# Designing a minibinder against a DUF424 family protein

The site on this DUF424 family protein from Thermoprotei mixes hydrophobic side chains with hydroxyl groups, charges and exposed backbone. A binder has to cover the greasy surface while giving the polar groups partners to replace the water it displaces.

Target sequence: MADLYSLKIIKTESSKTVLVCDAELLGKKFTESKGVLDISEEYYGGEIVEEEAVMTELINADYISLVGERSVNLGVKSGMIHPEAVTRISGIPYAIFVNTLF

Starting binder, 83 residues: NNETEEERIKREVAEAAEEIIEHTKEILEYIEKGKVGISEQRKKKLRSMVELAELIKKHPGGYGLNADDLRKIYRSFLKAVLN

In silico complex, binder last:
Amino acid sequence: MADLYSLKIIKTESSKTVLVCDAELLGKKFTESKGVLDISEEYYGGEIVEEEAVMTELINADYISLVGERSVNLGVKSGMIHPEAVTRISGIPYAIFVNTLF
Amino acid sequence: NNETEEERIKREVAEAAEEIIEHTKEILEYIEKGKVGISEQRKKKLRSMVELAELIKKHPGGYGLNADDLRKIYRSFLKAVLN
């Protein structure tokens, strides 16, 4: 069985934002004293896809948000996310990439 | 009555995102008036940050950030884009 992800892409004239979460995390919420990780269907709900589709869309994104062990690992594998930039809330890893290259 | 910790964090993130929107738009207006010359690529990056901050304001719990983290990201972004 292939691992599944929710892949949401928001394109504008100025940017491409890619939101990815492990599919099973969609709809869940985690809160600690320093942060909230609300994996709402409204925001993270996208196409349910396998790894290849996620990797393809990460390459040229301006902003990336990744939630969950598998999704964050794809970010690291793609070279877009530094492993040291991975953070955790309630044991759930997440990472954000802001592309400042021109 | 009292807002929850989650509600407080989300509100503070949304407030920081609004500050980022306003500040970045002011920079863009300053550039438009010819006060500084910067590349179209850098202007596009500034416009894209407004777009990102609008998304964060709309979904303030979606990124695992608190307001201080968001402000730090913004400061680093500005340093990279305006230098």

Every structure here is computed, and every gain, loss or tie is an estimate rather than a measurement. Each round makes a substitution in the template, the best binder so far.

## Round 1: Y63N

Q: What follows from replacing Tyr63, in a binder loop, with asparagine?

A: Predicted affinity rises, and Y63N enters the template. The tyrosine hydrogen-bonds to target Tyr43 and packs against Tyr43, Ser65 and Ile96. Asparagine keeps the Tyr43 contacts, gives up the other packing in this model, and adds hydrogen bonds to Ser65 and the target's own Tyr63. Its amide, both donor and acceptor, plausibly suits this cluster of hydroxyls.

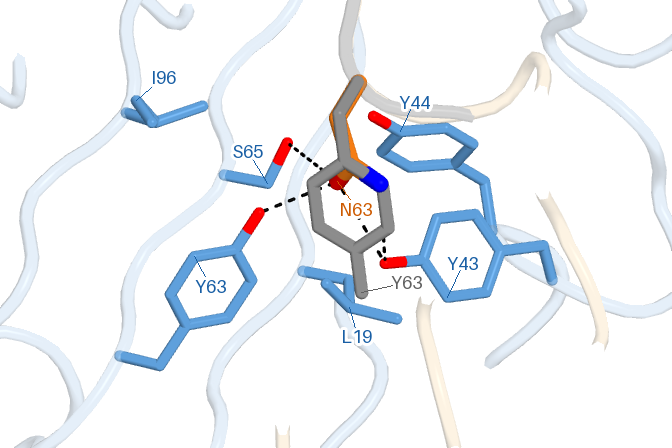
Y63N near target Tyr43, Tyr63 and Ser65, with the old side chain gray, the new one orange and target residues blue. Throughout, dashed lines are the polar contacts of just the one model drawn; the text goes by what most predictions agree on, which may be fewer bonds.

## Round 2: S48L

Q: How does leucine fare in place of Ser48 in the binder's second helix?

A: It is inferior by the score, so serine stays. Packing shifts from target Ser14 to Asp62, and binder Lys45 loses its salt bridge to that aspartate. Although binder Leu52 gains contact with target Val98, a bulky hydrocarbon may crowd the carboxylate.

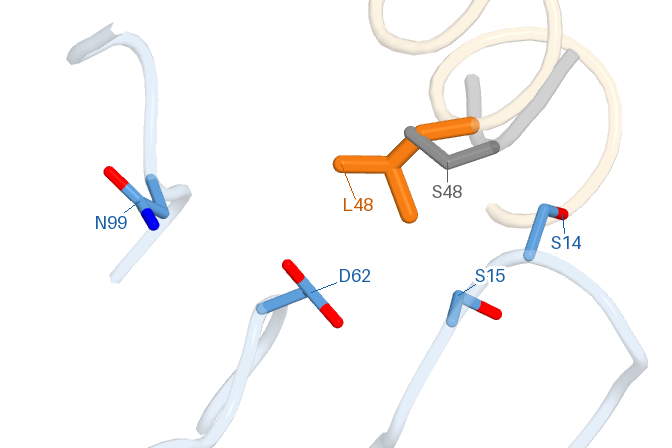
S48L beside target Ser14, Ser15 and Asp62.

## Round 3: L52W

Q: What does tryptophan do at position 52, a turn farther along?

A: The predicted effect is positive, and L52W is carried forward. Leucine packs only against target Tyr63, whereas tryptophan also reaches Ile96 and Val98. Binder Leu55 gains contact with target Thr17, while binder Leu65 leaves Ile96. The broad indole ring probably covers this hydrophobic strand surface more fully.

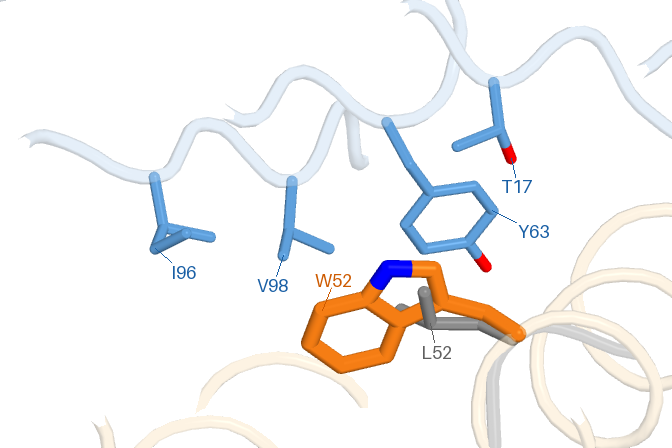
L52W with target Tyr63, Ile96 and Val98.

## Round 4: Q41W

Q: What about tryptophan for Gln41, early in the second helix?

A: Predicted affinity holds steady, and the template is unchanged. Glutamine rests against target Phe102. Tryptophan adds Leu101, but binder Lys45 loses its Phe102 contact, so the changes may cancel.

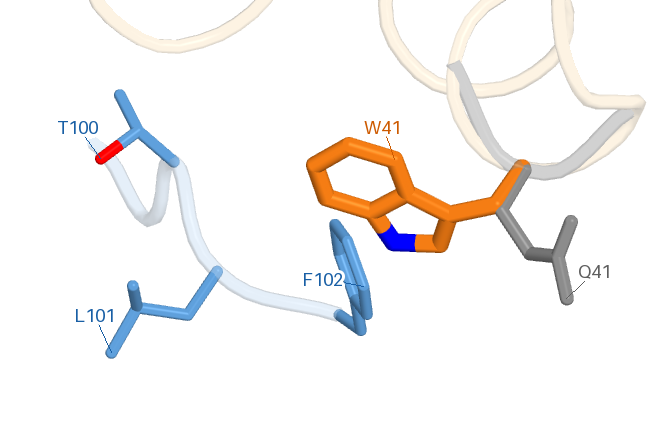
Q41W next to target Leu101 and Phe102.

## Round 5: R47Q

Q: What happens when the second helix loses the charge of Arg47?

A: The predicted effect is neutral, and arginine remains. Either side chain only grazes target Ser14. A new hydrogen bond from binder Lys44 to the backbone of target Glu13 brings no evident benefit.

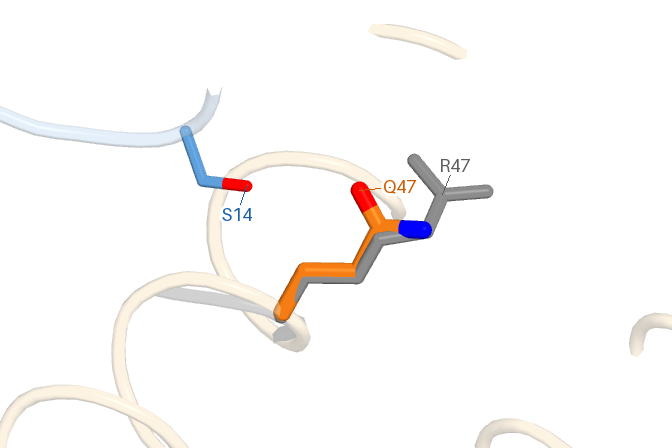
R47Q near target Ser14.

## Round 6: Q41N

Q: How does a shorter amide perform at position 41?

A: It is level by the score and is not adopted. Asparagine lies against target Phe102 as glutamine does, suggesting that this contact tolerates different lengths.

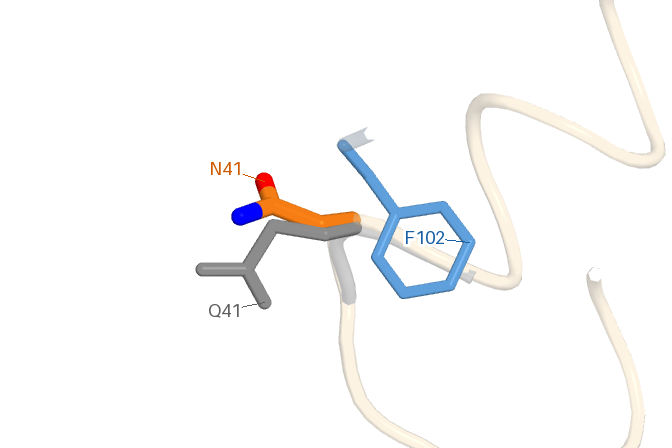
Q41N alongside target Phe102.

## Round 7: S48M

Q: What is the result of flexible methionine at position 48?

A: Predicted affinity falls, so Ser48 stays. In this template, serine touches target Ser14 and Tyr63 and hydrogen-bonds to the latter. Methionine spreads over Ser14, Ser15 and Asp62, bonding to Tyr63 only through its backbone. Binder Lys45 again loses its salt bridge, and binder Trp52 and Asn63 both leave target Ile96. The extra bulk seems to disturb the surrounding fit.

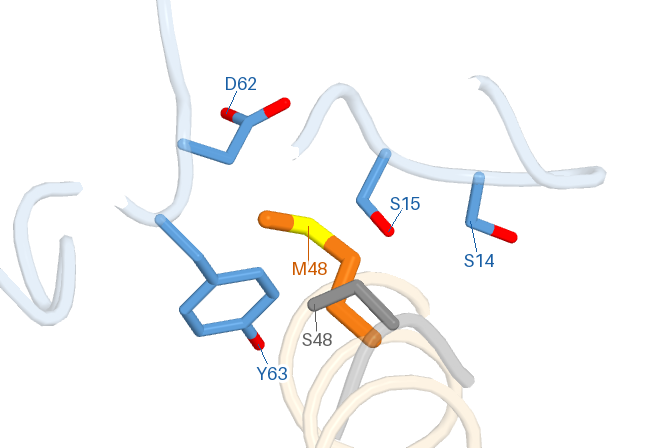
S48M among target Ser14, Ser15, Asp62 and Tyr63.

## Round 8: R8A

Q: What comes of trimming Arg8, in the first helix, to alanine?

A: Predicted affinity is about the same, and the template stands. Arginine only brushes target Ser33 and alanine makes no lasting contact, so there is apparently little to lose.

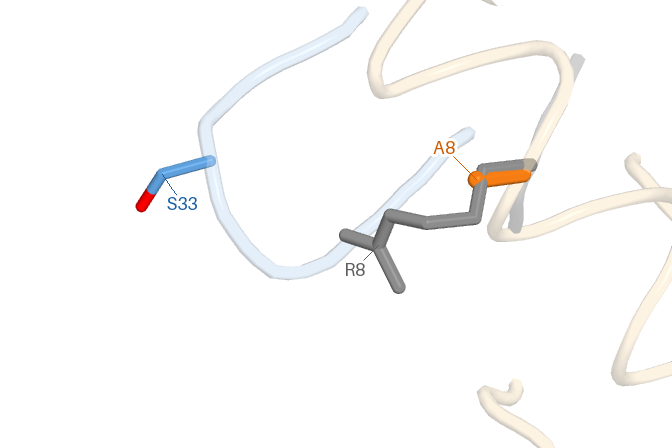
R8A near target Ser33.

## Round 9: N63W

Q: How does tryptophan compare with the binder's Asn63?

A: They tie by the score, and asparagine is retained. Tryptophan keeps the hydrogen bond to target Tyr43 and extends its packing to Thr17, Leu19, Ile64 and Ser65. However, the Ser65 hydrogen bond disappears, and binder Trp52 leaves target Ile96. Wider packing may offset these losses, so small size alone seems not to explain round 1.

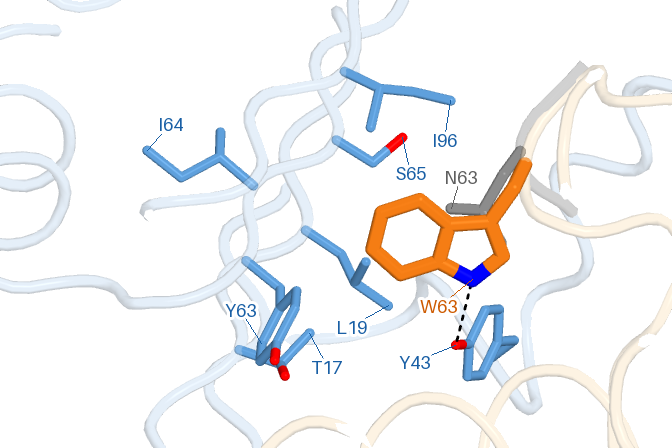
N63W amid target Thr17, Leu19, Tyr43, Ser65 and Ile96.

## Round 10: E51S

Q: What does serine do in place of Glu51 in the second helix?

A: The predicted effect is negligible, and glutamate stays. Glutamate hydrogen-bonds to target Thr12, Ser14 and Ser15, which serine hardly reaches. Those bonds may do little more than repay the cost of taking a carboxylate out of water.

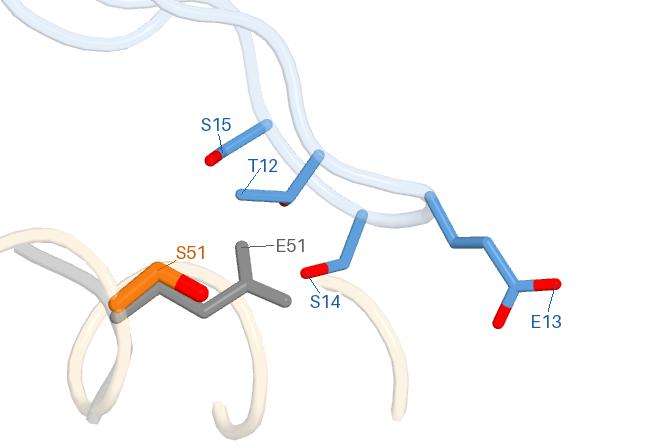
E51S facing target Thr12, Ser14 and Ser15.

## Round 11: S48N

Q: How does polar asparagine fare at position 48?

A: The predicted effect is negative, and serine is kept. Asparagine hydrogen-bonds to target Ser14 and Asp62, but serine's side-chain bond to target Tyr63 gives way to a backbone one, and the binder's Lys45 salt bridge breaks. All three replacements are larger than serine and contact Asp62, which points to limited room whatever the polarity.

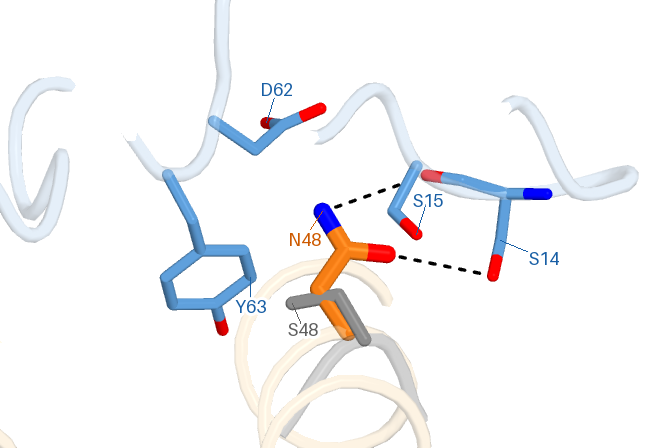
S48N with target Ser14, Asp62 and Tyr63.

## Round 12: G64M

Q: What happens when binder loop residue Gly64 becomes methionine?

A: Predicted affinity barely moves, so glycine remains. Methionine keeps the backbone bond to target Tyr94 and packs against Ile96, which binder Asn63 leaves. The backbone pairing with target Val36 passes from Gly64 to binder Leu65, which also meets target Ile89. The loop appears to exchange contacts without net gain.

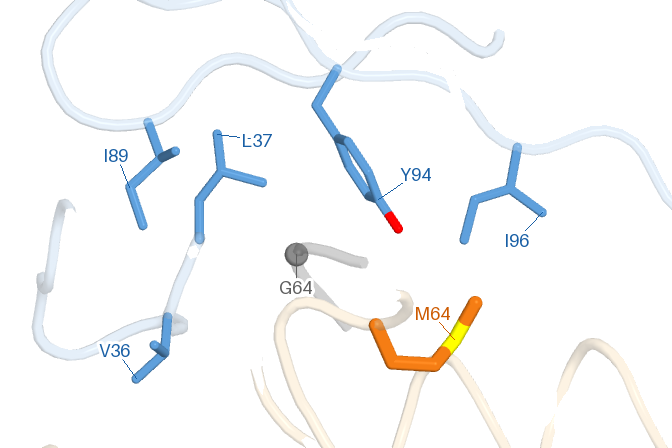
G64M near target Val36, Ile89, Tyr94 and Ile96.

## Round 13: E51V

Q: What is the effect of nonpolar valine at position 51?

A: It is equivalent by the score and is set aside. Valine keeps the packing against target Thr12 but loses glutamate's hydrogen bonds, while binder Lys58 gains a salt bridge to target Glu42. As in round 10, the lost bonds look dispensable.

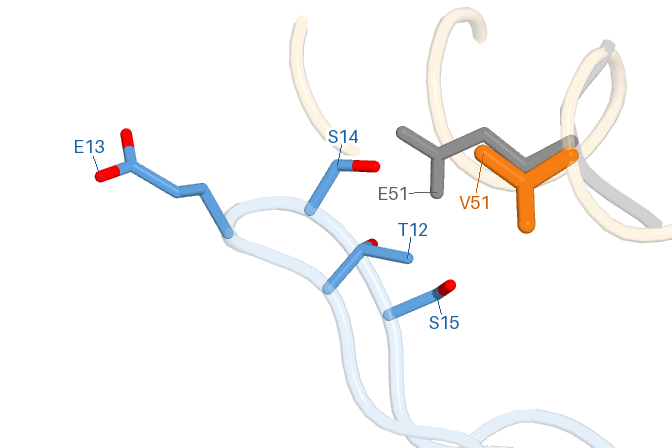
E51V beside target Thr12, Ser14 and Ser15.

## Round 14: K45L

Q: What follows from exchanging Lys45, in the second helix, for leucine?

A: The predicted effect is neutral, and lysine stays. Leucine forfeits the salt bridge to target Asp62 and the hydrogen bonds to the Asn99 and Leu101 backbone, but packs against Asn99, Thr100 and Phe102. Packing may compensate, and a broken salt bridge alone probably does not explain the results at position 48.

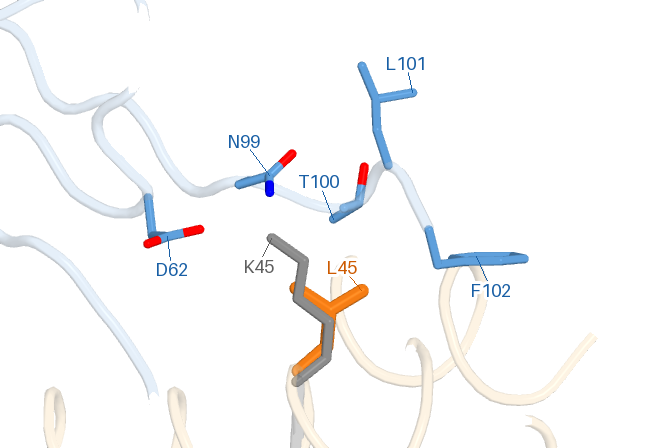
K45L with target Asp62, Asn99, Thr100 and Phe102.

## Round 15: G62A

Q: What does adding a methyl group to binder loop residue Gly62 do?

A: Predicted affinity is essentially unchanged, and glycine is retained. Alanine preserves the backbone bond to target Tyr44 and adds packing against Tyr43. Binder Trp52 and Leu55 lose contact with target Ile96 and Thr17 respectively, perhaps offsetting that addition.

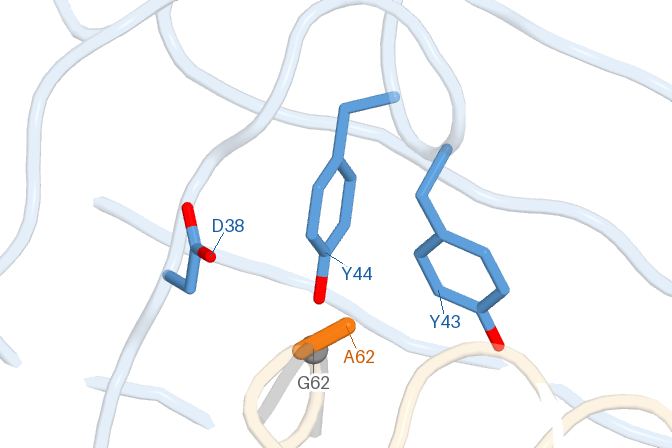
G62A next to target Tyr43 and Tyr44.

## Round 16: R42Q

Q: How does glutamine compare with Arg42 in the second helix?

A: The two are even by the score, so arginine remains. Both lie against target Phe102, a contact that seems not to need a positive charge.

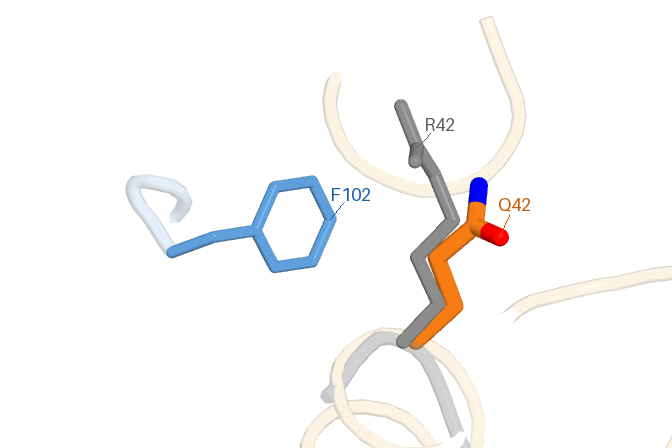
R42Q beside target Phe102.

## Round 17: L55S

Q: What happens when Leu55, in the second helix, becomes serine?

A: The predicted effect is minimal, and leucine stays. Leucine packs against target Ile10 and Thr17, whereas serine merely skims Tyr43. Binder Leu65 regains target Ile96, but the contacts do not clearly explain the tie.

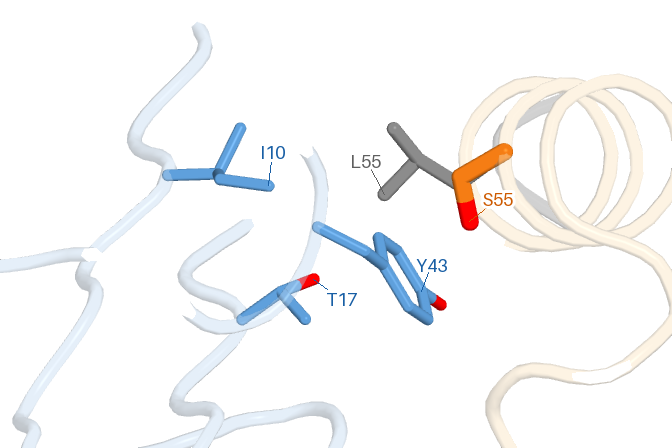
L55S near target Ile10, Thr17 and Tyr43.

## The resulting design

The best design carries Y63N/L52W. It is far superior to the start by the score, and its interface is predicted with confidence.

Final sequence: NNETEEERIKREVAEAAEEIIEHTKEILEYIEKGKVGISEQRKKKLRSMVEWAELIKKHPGGNGLNADDLRKIYRSFLKAVLN

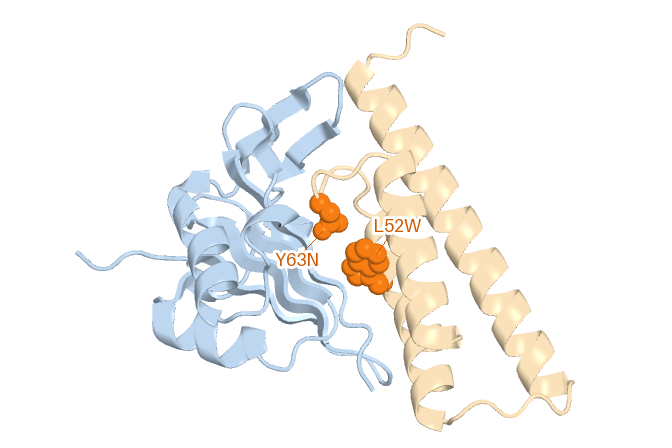
The final complex, with the target pale blue, the binder pale orange and the Y63N/L52W side chains as orange spheres.

## What this target wants from a binder

The predictions favor a large aromatic at binder position 52, covering target Tyr63, Ile96 and Val98. At binder position 63 they favor asparagine, bonding to target Tyr43 and Ser65, though tryptophan does about as well. At position 48 they favor small serine, and the larger leucine, methionine and asparagine are best avoided beside target Asp62.

The modelled interface also rests on backbone bonds from binder Gly61, Gly62 and Gly64 to target Asp38, Tyr44, Val36 and Tyr94, and on untested salt bridges from binder Glu6 and Lys10 to target Lys29 and Asp38. Binder positions 8, 41, 42, 45, 47, 51, 55, 62 and 64 tolerate the single substitutions tried, with no clear predicted gain even where contacts are added.